Designing a nanobody against a universal stress protein

A tryptophan sits on a helical stretch of our target, the universal stress protein of a Zetaproteobacteria bacterium, with aliphatic side chains beside it and charged ones farther out. What should a nanobody offer such a surface? All structures and outcomes here are model predictions, and experiments might disagree.

Target: MWSATRPARCSPSVRRDSSAACKKAPALVRRKHRVRPRGAGGGEMKRSAKPKAFAGYRRILWPTDLSRLARVALPHALQLAAGRQGELVIVHVLPTVAAYLAPEIAGLPWAQIDRANWVIGKRKLDRMTKAIKAAYPELQVHNVVAKGVVAEEVLRVARRLRCGLIVLATHGRTGLKHVLMGSVAENVVRRAPCPVLIVRPRGYKSRG

Starting nanobody: EVQLVESGGGLVQAGGSLRLSCVASGIDISDHLLAWYRQPPGNERDWVATILEEVTFYADSVKGRFTVSRDNAKNTLYLQMNSLEPEDTATYYCWDYQEQIWGQGTLVTVSS

A model of the two together, with the target as the first chain:
């Protein structure tokens, strides 16, 4: 195992009283909680039956191959994660390199190349994370570098970290314009353990 | 089309130096895994050097004498060959892992 595939260790999720935290009203708490206000007003009892607004996402996963096309999803992920208790997790997956693809390439020092690829990827991801933290100082941001089949690792990270939303672009590094959705995005949408927000890169909507 | 074109080969005396270039067109190679291989006359193609971003790797036979580098602005891979020996005589090829393509090669002949 040449790359660190350990899942990121997040602090125990604050189960926090998601509601009390959901922008609980100002100084006092309360809004809703106290609202069983007097029981005497039993008319508000029906409120528990009406549809409730979604309280926001607690942990948002942004998979990126570090390409420009993948970055089109980042502003959306940032916007959605900018709540008081929001967290952005950035995952970068290093594809597994198969040393047996062809005889003429079998002599390469693949173990060393894999380690270098991991170090380079981690450094790039750390730099990006640092820049995001500087731009959004109140946002909780961390990153994960994984190695393997890209869609599988994205899904594995989403499950292990209990992410509430995956935000990704329809295309990444290859940018194949004749394909409506890249293979990674398609697999993630089909199998995700949580909602997925797909962002289309500009230029893939034009008839070209 | 996507292609790699090597140049800079030629005849050089033992102990001399030569710089090979591999110009890529149709692709941006700045984050690609790129390599130099060489094929001595009558022999199989052997690995020489690899570059991935800023990290380089060398075959033992050339370490310390050869330097691989890349100029992203020119989309070009280089191989600086110093202290050349007759056994360095070969056709030199560049290779792009992501595209799985080879250049056509450039011949280096080192005479004693």

Numbering runs sequentially along each chain, without an antibody scheme. Mutations are always in the binder and are made on the current lead, initially this starting sequence.

1. Gln98, in the binder's CDR3 loop, has no lasting contact with the target. What does adding a charge with Q98E do? Prediction: The mutant is about level by the score and is not kept. Glu98 finds no steady partner either.

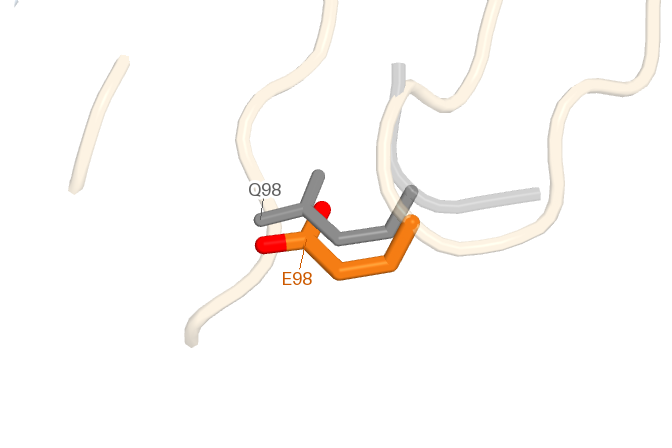
Q98E, with the old side chain gray and the new orange; target residues, blue in close-ups, are too distant to appear here. Here and below, any dashes link polar atoms that lie close in one sampled model; the text goes by what most predictions agree on, which may be fewer bonds.

2. In CDR2, Thr50 grazes target Leu108 and Ile113, Leu52 rests on target Asn117 and Ile120, and Phe57 covers target Pro109, Gln112 and Ile113. What follows from T50K, L52D and F57M? Prediction: Predicted affinity decreases sharply. No reliable binding arrangement emerges, perhaps because two new charges face a largely nonpolar surface.

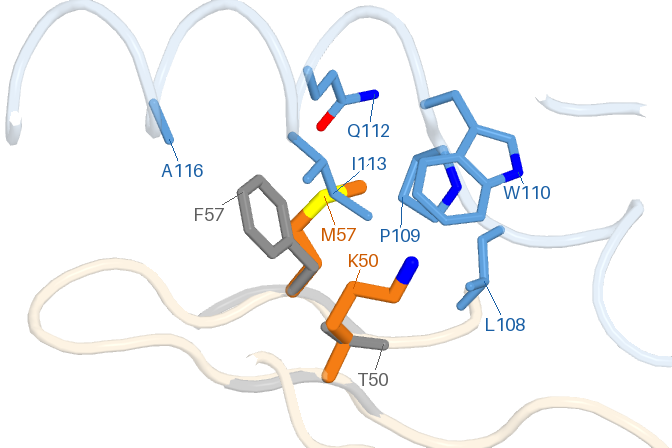
F57M and T50K, overlaid on the earlier pose, near target Leu108, Pro109, Gln112 and Ile113.

3. CDR2's Glu53 lies against target Ile120 and forms a salt bridge with target Lys124. Suppose we combine E53I with T50F, at the lightly engaged threonine? Prediction: This is a much poorer predicted binder, which the model cannot place with confidence. Crowding at 50 or the missing charge at 53 could be responsible.

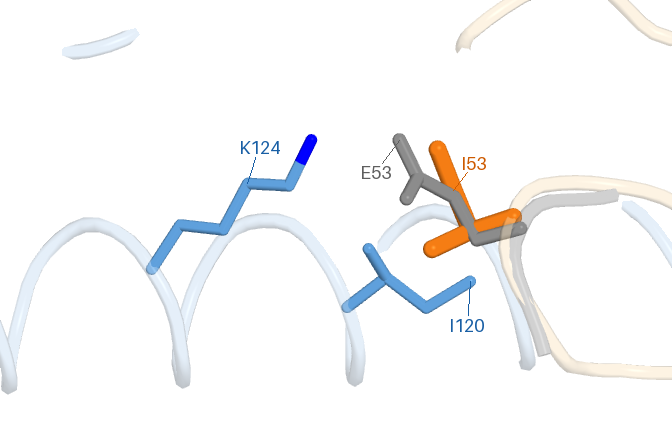
E53I, overlaid on the earlier pose, beside target Ile120 and Lys124.

4. CDR3's Tyr97 leans on target Trp110. Does removing its hydroxyl with Y97F matter? Prediction: Predicted affinity is essentially unchanged, and the current lead stays. The ring still meets Trp110, so the hydroxyl seems dispensable, although binder Tyr37 loses its hydrogen bond to the backbone of target Glu104.

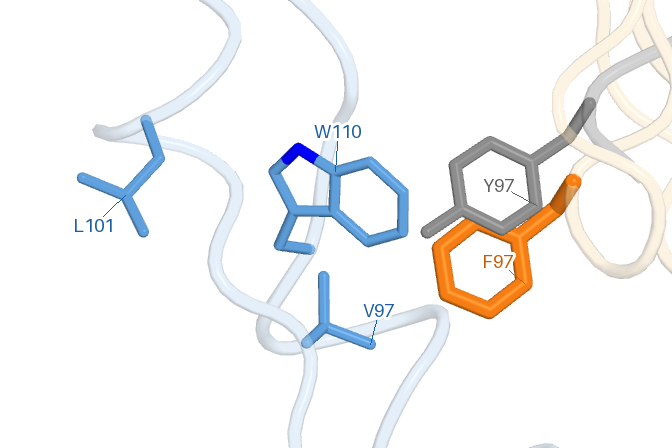
Y97F with target Val97, Leu101 and Trp110.

5. CDR1's Leu33 touches target Ile113 and, like binder Tyr97, target Trp110. How do the larger side chains of L33Y and Y97W fare? Prediction: The mutant is far less likely to bind, by the model. No convincing complex forms, possibly because both rings cannot fit around Trp110.

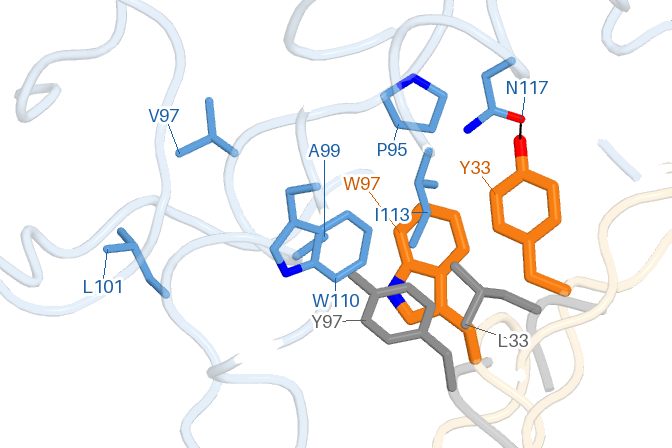
Y97W and L33Y amid target residues including Leu101, Trp110 and Ile113.

6. CDR2's Glu54 pairs with target Arg123, while Thr50 brushes target Leu108 and Leu52 meets target Ile120. What about T50P, L52P and E54D? Prediction: The result is far inferior by the score. Its placement is uncertain; two prolines may distort the backbone supporting CDR2.

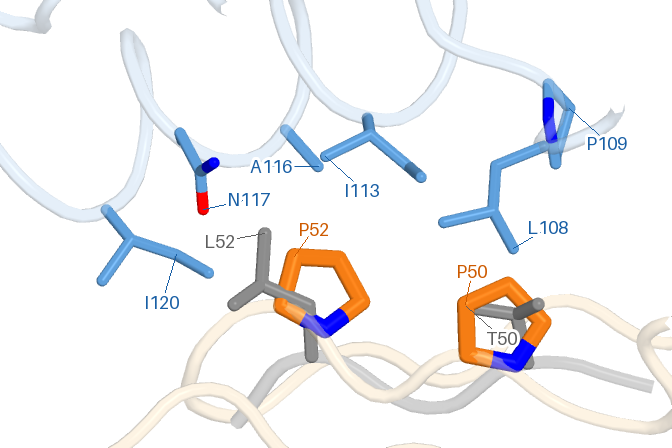
L52P and T50P near target Leu108, Ile113, Asn117 and Ile120.

7. Gly26 in CDR1 and Gln98 and Glu99 in CDR3 all lack steady target contacts. Do G26S, Q98E and E99M change anything? Prediction: Predicted affinity increases, and this becomes the current lead. Glu98 reaches target Arg173, Met99 skims target Thr174, and Ser26 stays free. Binder Tyr37 shifts its hydrogen bond to the backbone of target Ile105. Since Q98E alone is neutral, the gain probably involves at least one other mutation.

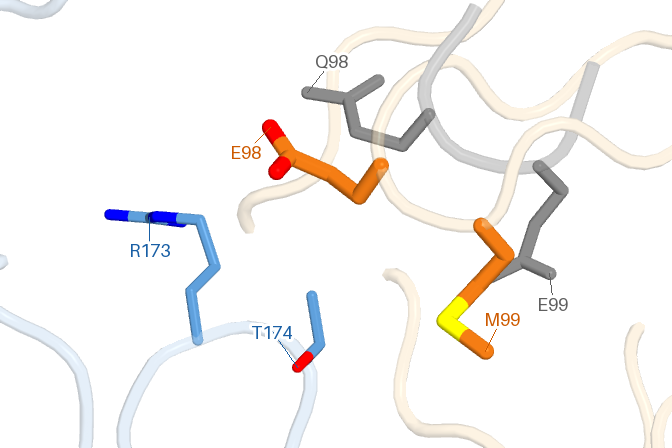
Q98E and E99M beside target Arg173 and Thr174.

8. CDR2's Leu52 now spans target Ala116, Asn117 and Ile120. What happens with the smaller, more polar L52T? Prediction: We get a poorer predicted binder. Threonine only grazes Asn117, while binder Glu53 leaves Ile120 and binder Tyr37 leaves target Ile105. Leucine's nonpolar reach appears to suit this helix.

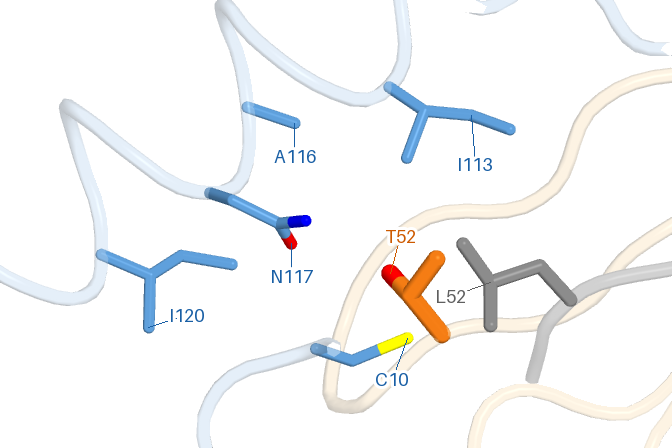
L52T facing target Ile113, Ala116, Asn117 and Ile120.

9. CDR1's Asp31 forms a salt bridge with target Arg173, and CDR3's Tyr97 contacts target Tyr100 and Trp110. Where do D31V and Y97K take us? Prediction: The mutant is superior by the score, and both mutations carry forward. Val31 lies against Arg173 and hydrogen-bonds to it through its own backbone. Lys97 keeps both aromatic neighbours, which may suit its long, positively charged side chain. Neither mutation can claim the gain alone.

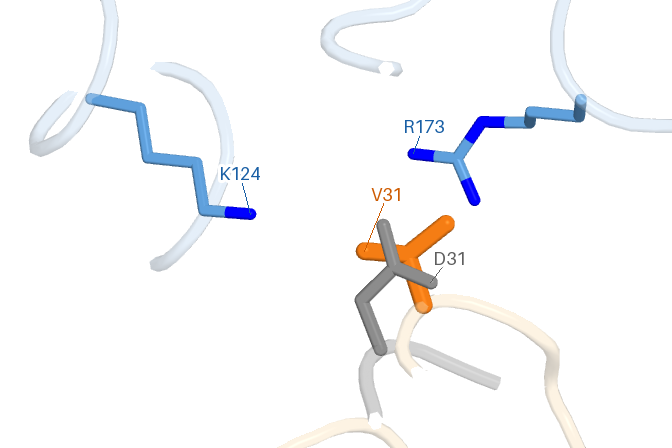
D31V with target Lys124 and Arg173.

10. Binder Phe57 covers target Pro109, Gln112 and Ile113, and binder Lys97 meets target Tyr100 and Trp110. What would you expect from F57Q and K97L? Prediction: Binding is less likely, by the model. Gln57 hydrogen-bonds to the Gln112 backbone but gives up Ile113, while Leu97 adds target Ile105. Losing the ring or the charge may outweigh those additions.

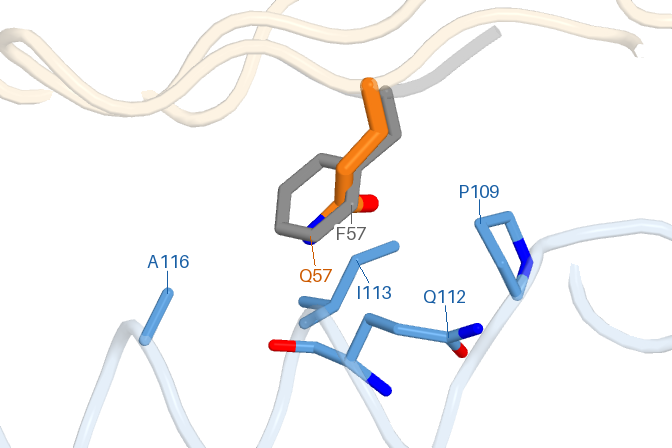
F57Q near target Pro109, Gln112, Ile113 and Ala116.

11. And if F57V alone replaces that CDR2 ring on the same target patch? Prediction: Predicted affinity decreases steeply. Valine retains target Pro109 and Gln112 but misses target Ile113, suggesting that this position needs size and shape as well as hydrophobicity.

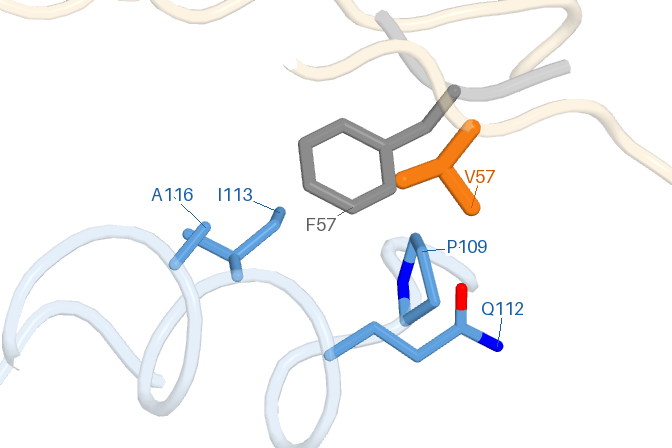
F57V near target Pro109, Gln112, Ile113 and Ala116.

12. CDR1's Leu33 touches target Ile113, and CDR3's Trp95 sits against target Ile105 and Leu108. What comes of L33F with W95H? Prediction: The pair gives a far poorer predicted binder, with no dependable pose. Histidine may cover the nonpolar patch inadequately, or phenylalanine may crowd its neighbours.

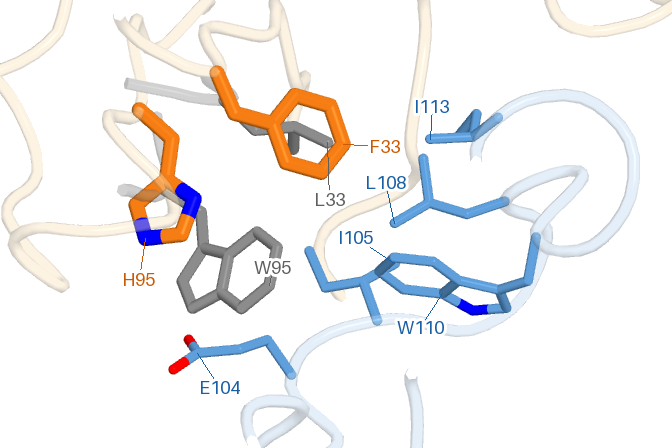
L33F and W95H among target Ile105, Leu108, Trp110 and Ile113.

13. CDR1's Asp28 just reaches target Arg173, and CDR2's Phe57 still covers target Pro109, Gln112 and Ile113. How do D28S and F57Y compare? Prediction: By the score, the mutant is greatly inferior. Tyr57 keeps those partners and adds a hydrogen bond to the Gln112 backbone, Ser28 has no steady partner, and binder Lys97 leaves target Tyr100. These modest shifts do not explain so large a drop.

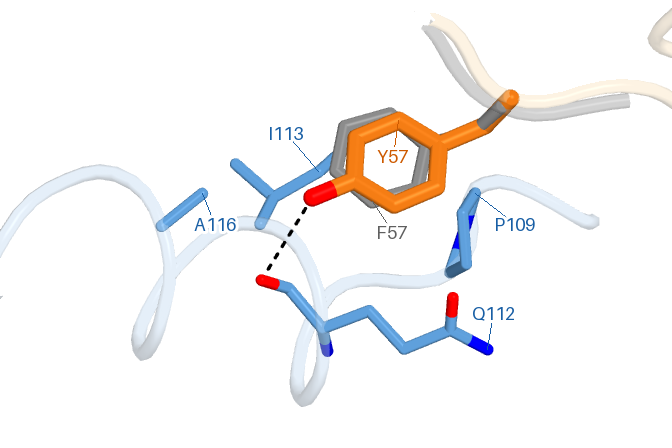
F57Y near target Pro109, Gln112, Ile113 and Ala116.

14. Binder Thr50 skims target Leu108 and Ile113, while binder Lys97 lies along target Tyr100 and Trp110. What do T50Y and K97Y bring? Prediction: Binding becomes much less likely, by the model. Tyr50 settles against Leu108 and Ile113, but binder Trp95 loses Leu108, and Tyr97 trades Tyr100 for target Met1. The ring at 50 may displace its neighbours, and removing the lysine may also cost something.

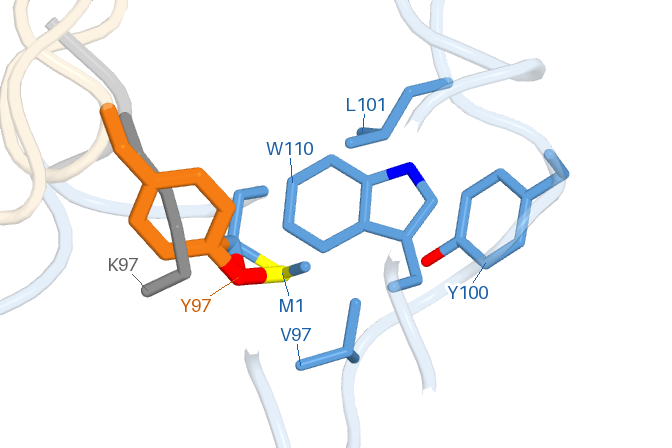
K97Y with target Met1, Tyr100 and Trp110.

15. CDR2's Thr50 still makes only glancing contact with target Leu108 and Ile113. What does T50I do by itself? Prediction: This better predicted binder becomes the current lead. Ile50 nestles against target Leu108 and Pro109. In the binder's framework, Tyr37 returns its hydrogen bond to the backbone of target Glu104, and Arg45 gains a salt bridge to that glutamate. Isoleucine probably helps by keeping threonine's branched shape while adding nonpolar surface.

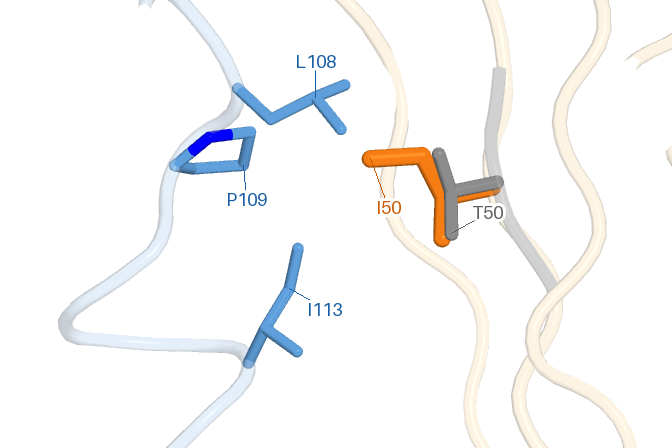
T50I beside target Leu108, Pro109 and Ile113.

16. Binder Val31 holds target Arg173, Ile50 meets target Leu108 and Pro109, and Phe57 rests on target Gln112 and Ile113. What is the effect of V31E, I50T and F57L? Prediction: Predicted affinity decreases. Glu31 reaches target Ser67 and Arg68, Thr50 touches Ile113, and Leu57 covers Pro109, Gln112 and Ile113, but binder Arg45 loses its salt bridge. Undoing T50I plausibly explains part of the decline.

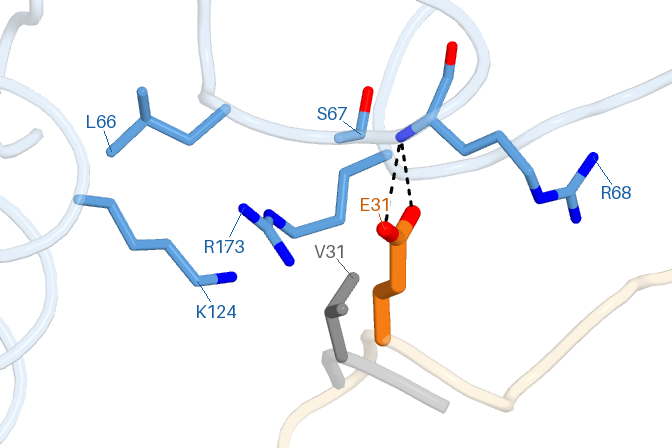
V31E near target Ser67, Arg68 and Arg173.

17. In CDR2, Ile50 contacts target Leu108 and Pro109, and Glu53 touches target Ile120 while pairing with target Lys124. How do I50L and E53L fare? Prediction: The mutant is far inferior by the score. Leu50 swaps Leu108 for target Ile113, and Leu53 touches both old partners but cannot form a salt bridge. Binder Arg45 loses its bridge too, so lost charge pairing may contribute.

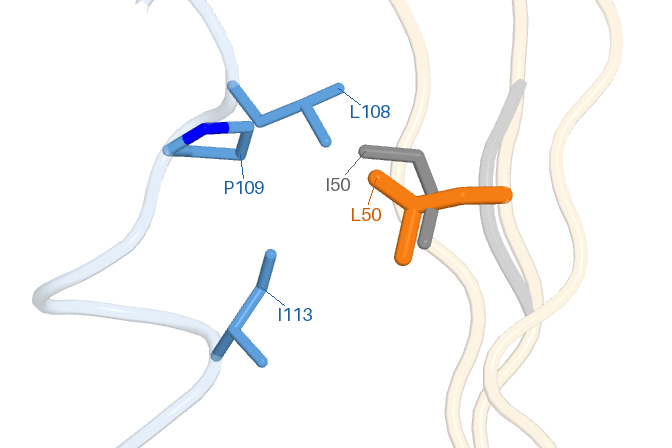
I50L, with the old binder overlaid on the new pose, beside target Leu108, Pro109 and Ile113.

The best design overall is mutant 15, carrying G26S, D31V, T50I, Y97K, Q98E and E99M. It is a far better predicted binder than the start, with moderate confidence in its modelled interface.

Final nanobody: EVQLVESGGGLVQAGGSLRLSCVASSIDISVHLLAWYRQPPGNERDWVAIILEEVTFYADSVKGRFTVSRDNAKNTLYLQMNSLEPEDTATYYCWDKEMQIWGQGTLVTVSS

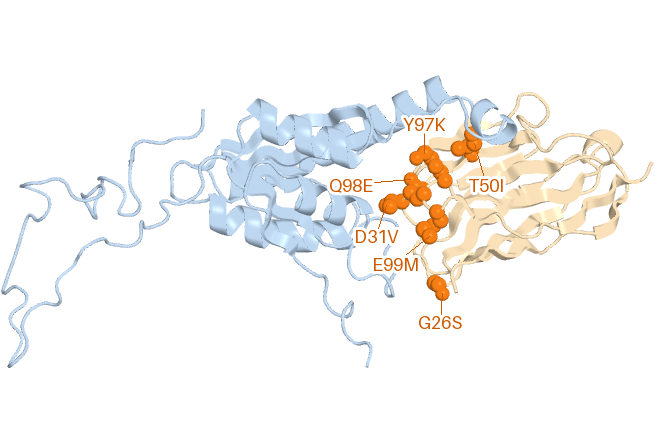
The final complex, with the target pale blue, the binder pale orange and the mutated side chains as orange spheres.

So what does this target want? The predictions favor nonpolar cover from target Ile105 to Ile120, supplied by binder Leu33, Trp47, Ile50, Leu52, Phe57 and Trp95. Single mutations give the clearest evidence, supporting isoleucine at 50, leucine at 52 and phenylalanine at 57.

Around that core, they favor complementary charges: binder Arg45, Glu53, Glu54 and Glu98 opposite target Glu104, Lys124, Arg123 and Arg173, respectively. Binder Lys97 on target Trp110 and binder Val31 on target Arg173 are supported as a pair.

The predictions argue against shrinking binder positions 52 or 57. More tentatively, because these mutations come in combinations, they discourage rings at 33 or 50, charges at 50 or 52, prolines in CDR2, and replacing Glu53 or Trp95.